Side-chain substitutions in a nanobody directed at a mycobacterial DUF732 protein

A surface rich in glycine and alanine offers few side chains to grip, and its exposed backbone groups must exchange water for other partners when they are buried. The site considered here, on a DUF732 domain-containing protein from Mycobacteriaceae, posed this problem: two loops of mostly small residues lay among helices bearing aliphatic side chains and an aspartate. All structures and binding effects described below were predicted by computation, and none was measured.

Target sequence: MCLALGMVCLGGAATAAADDADYLYDLSNAGIGGPPDQLLQVGRGTCGRPRDASIAEISQSTALAEGDAAFLYDSAARFLCQ

Starting nanobody: QVKLEESGGGLVQAGGSLRLSCAASERTSSIYAMAWFRQAPGAEREFVAVISLREDYTYYADSVKGRFTISRDNAKVTVYLQMNNLKREDTAVYFCAVAVRSPFYSPGKNYDYWGQGTQVTVSS

Predicted complex (target, then binder):
């Protein structure tokens, strides 16, 4: 239950958790896994940064293949970086 | 160093089943995931399945979904691949691999240690 002001509060918290969950679900459907908090940290770390450079950095730091790092970058852009 | 030993391969008729095992030579808290790959003669090695040892997570290649099941023994660093309804296309050497240096894994990941492989041959 949410007051007129509080509807945004519950919706806001659920929306943020849903965005995180959507990102993690998107990765899991592509076979990309790892600790959720670390996957989120990697994804959020890419926001606003150039795609090609970020893909190389993700691949280097996570040991994921560049194709999987690209998927992660694109998923983060969609769900985490608004 | 982690040494991996695969077992359970062999010759089986199409439609049959096999169960592969992969055991790590030592317990280590740094193994995050274990995966199965396969390589048919003249083909590139392809991803089959992965299971996390830390999370409740499995993932399968499309070609094996619904037929293969990856599982683990929580008391040991051992994973299994139950292969049902085998097809001639499943004929390959099957390799076990582990992720130890990084907690991340994917179908394309360069895994850290690999077993020697076990042959699976599916006949008519």
């Amino acid at each position: 239950m949410c007051l007129a002001l509080g509807m945004v509060c519950l919706g806001g918290a659920a929306t943020a958790a849903a965005d995180d969950a959507d990102y993690l679900y998107d990765l899991s459907n592509a076979g990309i896994g790892g600790p959720p908090d670390q996957l989120l940290q990697v994804g959020r770390g890419t926001c606003g940064r150039p795609r090609d450079a970020s893909i190389a950095e993700i691949s280097q730091s996570t040991a994921l293949a560049e194709g999987d790092a690209a998927f992660l970058y694109d998923s983060a852009a969609r769900f985490l970086c608004q | 160093q982690v040494k991996l030993e695969e077992s359970g391969g062999g010759l089986v008729q199409a439609g049959g089943s096999l169960r592969l095992s992969c055991a790590a030579s030592e317990r280590t808290s740094s193994i995050y995931a274990m995966a199965w790959f396969r390589q048919a003669p003249g083909a590139e090695r392809e991803f089959v399945a992965v299971i996390s040892l830390r999370e409740d997570y499995t993932y399968y290649a499309d070609s094996v979904k619904g037929r293969f099941t990856i599982s683990r023994d929580n008391a040991k660093v051992t994973v299994y691949l139950q292969m049902n309804n085998l097809k001639r296309e499943d004929t390959a050497v099957y390799f076990c691999a582990v992720a130890v240096r990084s907690p991340f894994y994917s179908p394309g990941k360069n895994y850290d240690y690999w077993g020697q492989g076990t042959q699976v041959t599916v006949s008519s």

Residues are numbered sequentially along each chain, without an antibody numbering scheme. The binder initially met the target through Tyr57 and Tyr59 of CDR2 and the CDR3 stretch from Ser102 to Gly108. Each step made one substitution in the parent, the best design up to that point, and was judged against it.

Step 1. S106I, in CDR3, was predicted to be a large setback. The binder's Ser106 had rested against target Ile32 and Asp68 and hydrogen-bonded to the latter, whereas the variant could not be placed reliably on the target. Isoleucine removed the hydroxyl and added branched bulk, either of which may have been unwelcome beside the carboxylate.

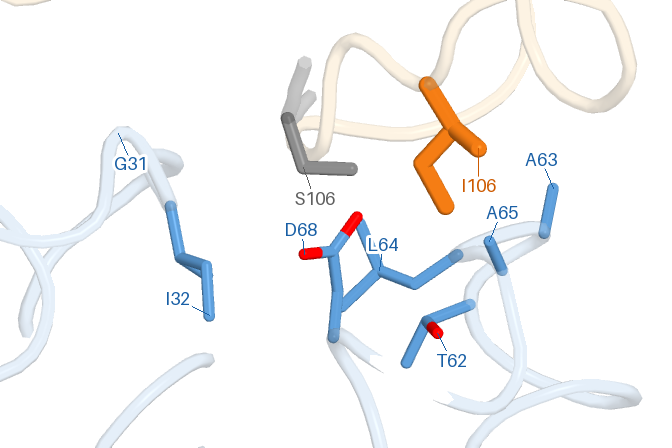
S106I laid onto the parent's pose near target Ile32, Leu64 and Asp68, with the old side chain gray, the new one orange and target residues blue. In every panel, a dashed line is a polar contact in that particular model; only those that persist from model to model count as bonds in the text.

Step 2. Carrying K109I in CDR3, the binder was predicted to be weaker than the parent. Lys109 had only grazed the target, while isoleucine settled against target Ala63 and Leu64. However, the binder's Tyr57 lost its hydrogen bond to target Ser28 and its contact with Gly31, suggesting that the local gain disturbed the fit elsewhere.

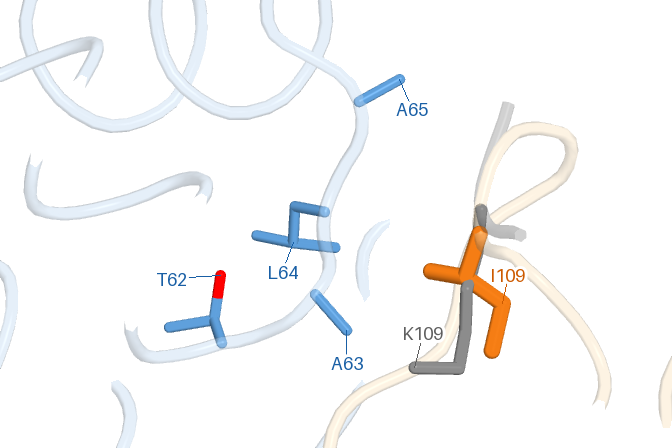
K109I beside target Thr62, Ala63, Leu64 and Ala65.

Step 3. With F104W in CDR3, computed affinity fell sharply. Phe104 had lain among target Gln38, Leu39, Thr62 and Leu64. Tryptophan kept these neighbours, reached Val42 and Leu72 and hydrogen-bonded to Gln38, and further hydrogen bonds appeared elsewhere. The contacts did not explain the decline, although the larger ring may have strained the fit.

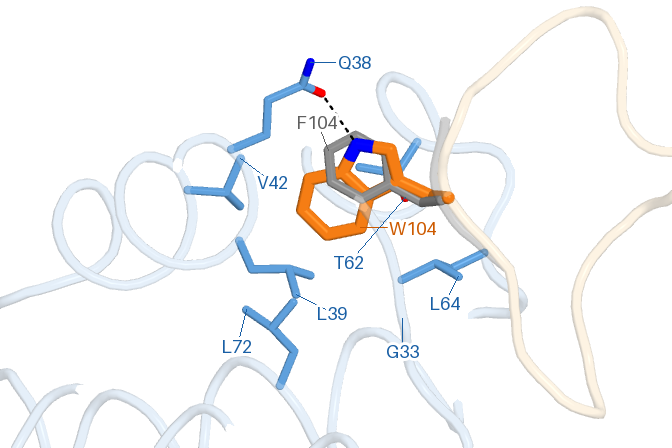
F104W among target Gln38, Leu39, Val42, Thr62, Leu64 and Leu72.

Step 4. Y57F, in CDR2, amounted to a predicted improvement and became the parent. Removing the hydroxyl cost the hydrogen bond to the target's Ser28 backbone, but the ring extended its contacts from Ser28 and Gly31 to Ile32 and Gly33. In CDR3, Gly108 gained a main-chain hydrogen bond with target Ala65, and Lys109 bonded to the Thr62 backbone and met Ala63. The shorter side chain may have let both binder loops seat better.

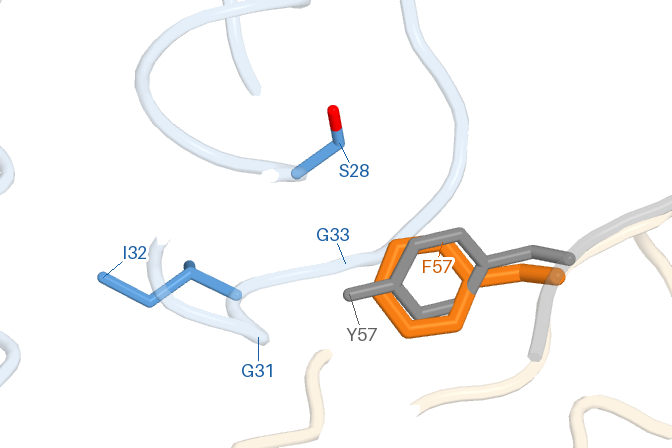
Y57F beside target Ser28, Gly31, Ile32 and Gly33.

Step 5. Bearing Y59F in CDR2, the binder was expected to bind about as well as the parent, which was retained. Phenylalanine kept the tyrosine's contacts with target Ala30 and Gly31 and added Asn29. The hydroxyl therefore seemed dispensable.

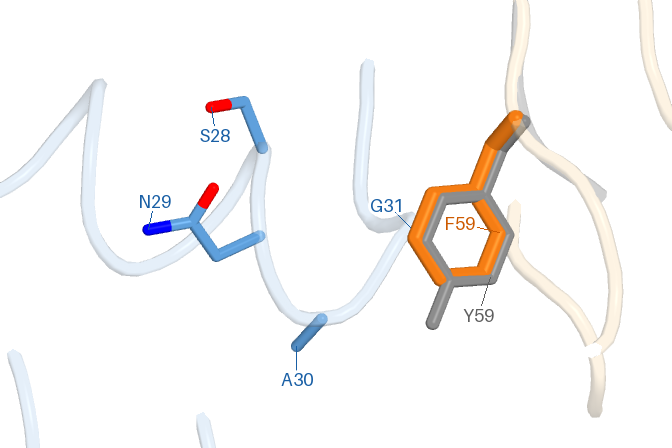
Y59F beside target Asn29, Ala30 and Gly31.

Step 6. For Y105W in CDR3, modelled affinity roughly matched the parent's, and the substitution was not kept. Like tyrosine, tryptophan lay against target Gly33 and Gly34 and made a main-chain hydrogen bond with Gly33. The bond to the Gly34 backbone disappeared, as did contacts of the binder's Phe104 with target Val42 and Leu64, at little apparent cost.

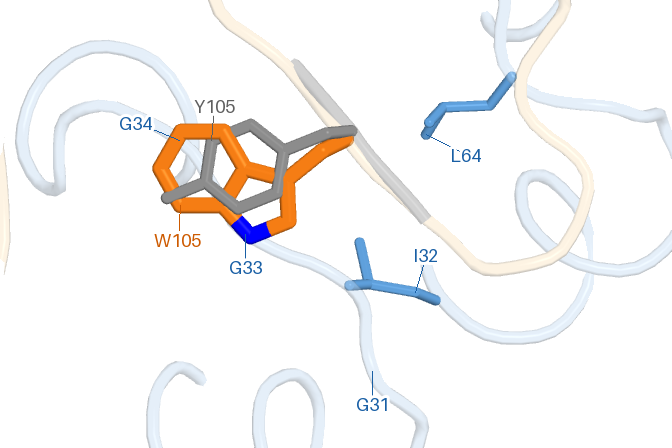
Y105W beside target Gly33 and Gly34.

Step 7. F57H brought a predicted gain and became the parent. Histidine restored the hydrogen bond to the target's Ser28 backbone and still touched Ser28 and Gly31, while giving up Ile32 and Gly33. The binder's Tyr105 also lost its hold on target Gly34, and Phe104 its contact with Val42. Tyrosine had bonded to Ser28 too, so the advantage plausibly lay in doing so from a more compact ring.

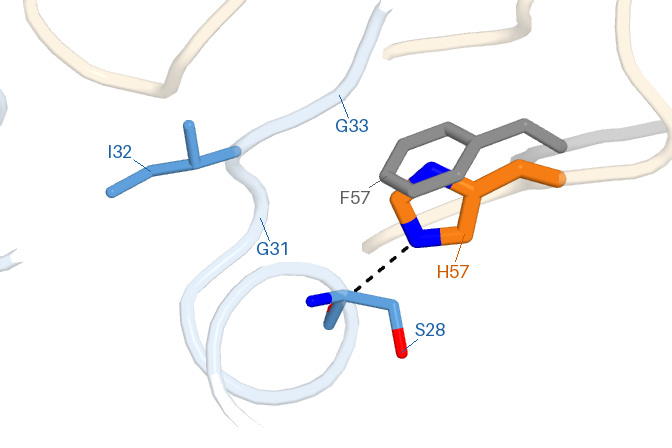
F57H beside target Ser28, Gly31, Ile32 and Gly33.

Step 8. Carrying S102G in CDR3, the binder was modelled as weaker than the parent. Serine had hydrogen-bonded to the target's Thr62 backbone, whereas glycine made no lasting contact. New contacts of the binder's Pro103 with target Gln38, and of Phe104 with Val42, apparently did not offset the lost bond or the added flexibility.

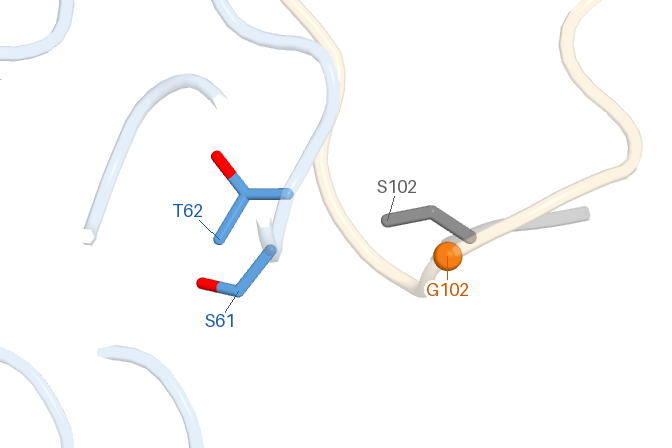
S102G near target Ser61 and Thr62.

Step 9. With Y105I, predicted affinity dropped steeply. Isoleucine preserved both the contact and the main-chain bond with target Gly33, and the binder's Glu55 reached target Gly34, but His57 came away from Ser28. A branched side chain may have sat less well than a flat ring on the glycine-rich loop.

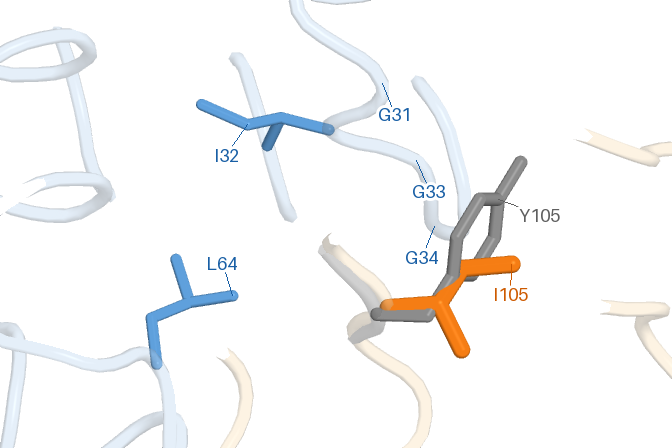
Y105I beside target Gly31, Ile32, Gly33 and Gly34.

Step 10. Y105P was a severe setback in the prediction, and no dependable binding arrangement emerged. Proline lacks an amide hydrogen and restricts the chain, so it may have disrupted the main-chain pairing with target Gly33 besides removing the aromatic ring.

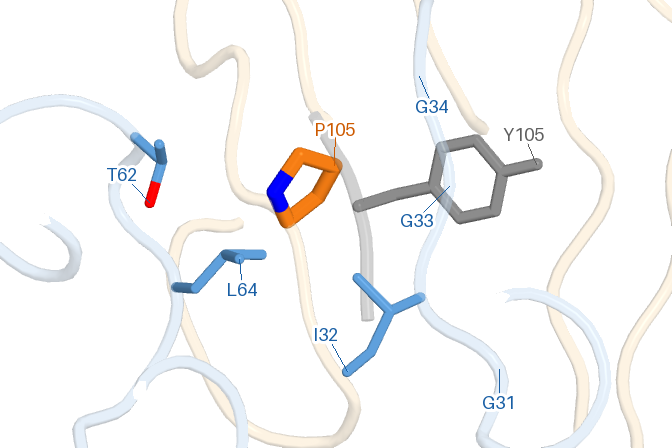
Y105P laid onto the parent's pose near target Gly33 and Gly34.

Step 11. Bearing K109L, the binder was expected to bind less tightly than the parent. Leucine exchanged the lysine's hydrogen bond to target Thr62 for contact with Leu64, while keeping Ala63. Although the binder's Asn110 bonded to the Ala63 backbone and Tyr105 regained target Gly34, His57 lost Ser28 and Gly31. As in step 2, hydrophobic contact here coincided with loosening at CDR2.

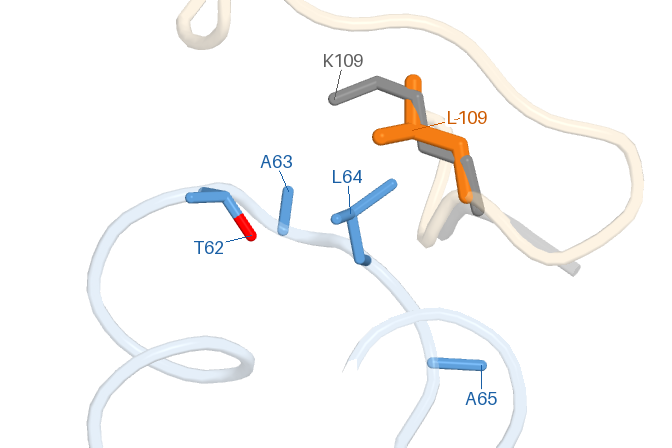
K109L beside target Thr62, Ala63, Leu64 and Ala65.

Step 12. For S106T, computed affinity was far below the parent's. Threonine kept the serine's contacts, including the hydrogen bond to target Asp68, and added Leu64. The binder's Lys109 and Asn110 gained contacts, but Gly108 lost its bond to target Ala65, and His57 its bond to Ser28. Threonine and isoleucine both branch at the β-carbon, so lack of room was a likely common cause.

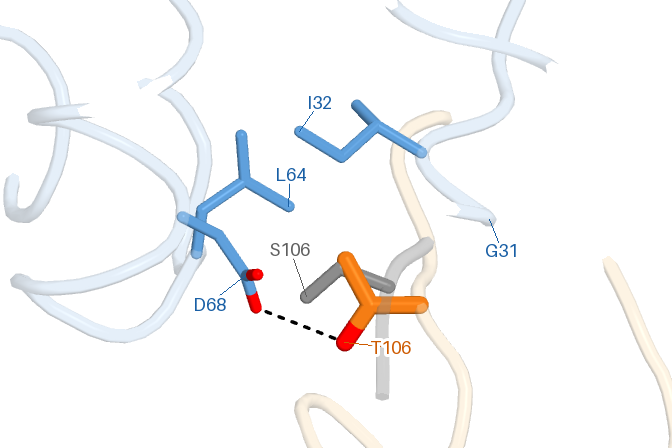
S106T among target Gly31, Ile32, Leu64 and Asp68.

Step 13. K109W represented a large predicted loss. Like leucine, tryptophan lay against target Ala63 and Leu64 without bonding to Thr62, and the binder's His57 again parted from target Ser28 and Gly31. Greater bulk may have aggravated the same displacement.

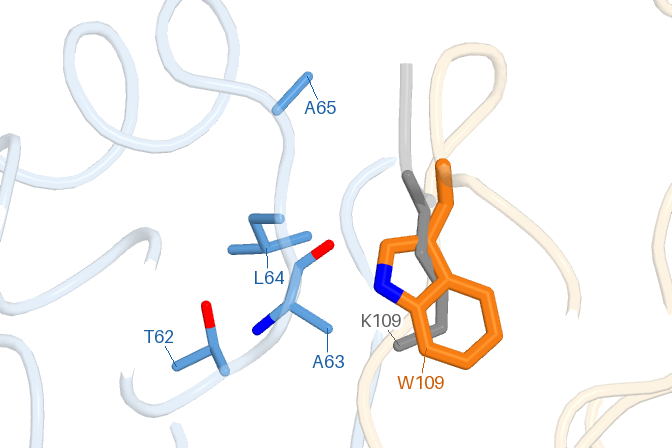
K109W beside target Thr62, Ala63, Leu64 and Ala65.

Step 14. Carrying S102R, the binder was predicted to be much weaker, and its position on the target was uncertain. The long, charged arginine presumably could not fit where serine had bonded to the Thr62 backbone. Together with step 8, this suggested a need for a short polar side chain.

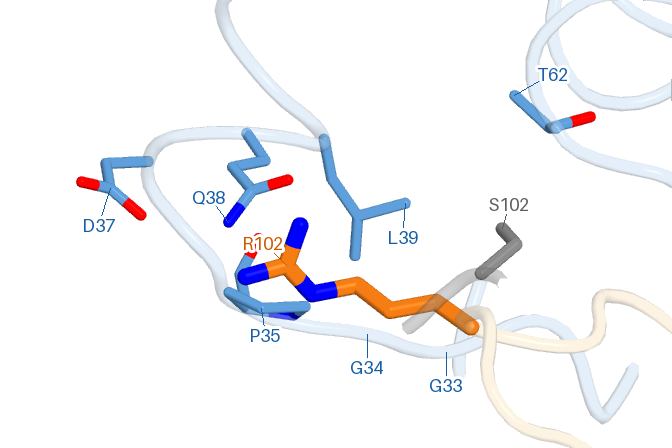
S102R laid onto the parent's pose near target Pro35, Gln38, Leu39 and Thr62.

Step 15. With Y59S, modelled affinity decreased greatly. Tyrosine had covered target Asn29, Ala30 and Gly31, whereas serine made no persistent contact. The binder's Tyr105 regained target Gly34, but His57 lost Ser28 and Gly31. Since phenylalanine had been tolerated, the ring appeared to be the important feature, perhaps also steadying His57.

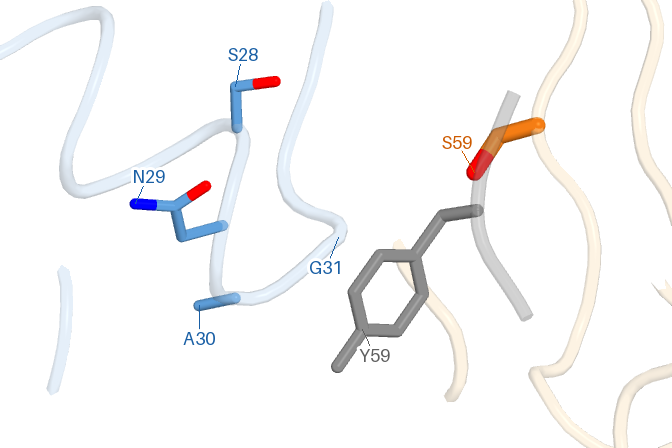
Y59S near target Ser28, Asn29, Ala30 and Gly31.

Step 16. Y105W, now made in the His57 parent, was predicted to be a major setback. Tryptophan kept the interactions with target Gly33 and added Gly31, and the binder's Phe104 reached target Val42. His57, however, lost Gly31 and its bond to Ser28. The same substitution had been neutral alongside Phe57, suggesting that the indole interfered with the placement that histidine needed.

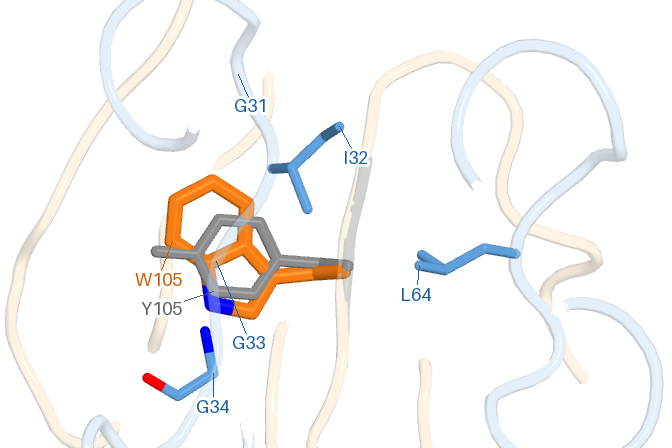
Y105W beside target Gly31, Ile32, Gly33 and Gly34.

The best design overall came from step 7 and differed from the start only by Y57H. It was predicted to bind far better than the starting nanobody, with a confidently modelled interface.

Final nanobody: QVKLEESGGGLVQAGGSLRLSCAASERTSSIYAMAWFRQAPGAEREFVAVISLREDHTYYADSVKGRFTISRDNAKVTVYLQMNNLKREDTAVYFCAVAVRSPFYSPGKNYDYWGQGTQVTVSS

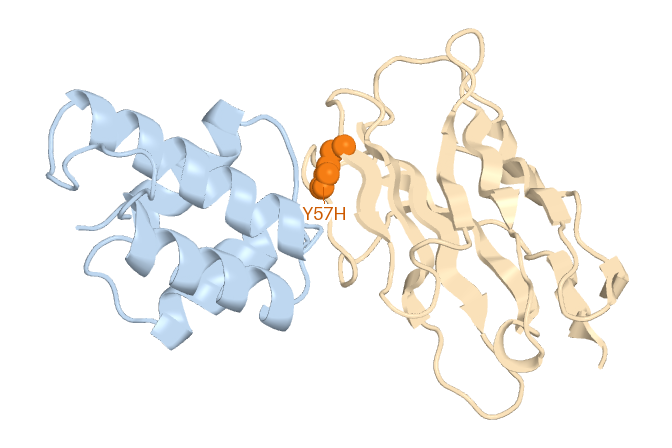
The final complex, with the target pale blue, the binder pale orange and the side chain that differs from the start, His57, as orange spheres.

For this target, the predictions favored close complementarity to exposed backbone. In CDR2 they favored a compact, hydrogen-bonding ring at binder position 57, facing target Ser28, and tyrosine or phenylalanine at 59, covering Asn29 to Gly31. In CDR3 they favored serine at 102 and 106, bonding to target Thr62 and Asp68 respectively, phenylalanine at 104 against Leu39 and Leu64, tyrosine at 105 beside Gly33, and lysine at 109 near Thr62. The binder's Pro103, Pro107, Gly108 and Asn110 also engaged the target but were never varied.

The predictions disfavored glycine or arginine at 102, tryptophan at 104, β-branching at 106, hydrophobic residues at 109 and loss of the ring at 59 or 105, as well as tryptophan at 105 alongside His57. Added local contact was a poor guide, because it often came with loss of the hydrogen bond between binder position 57 and target Ser28.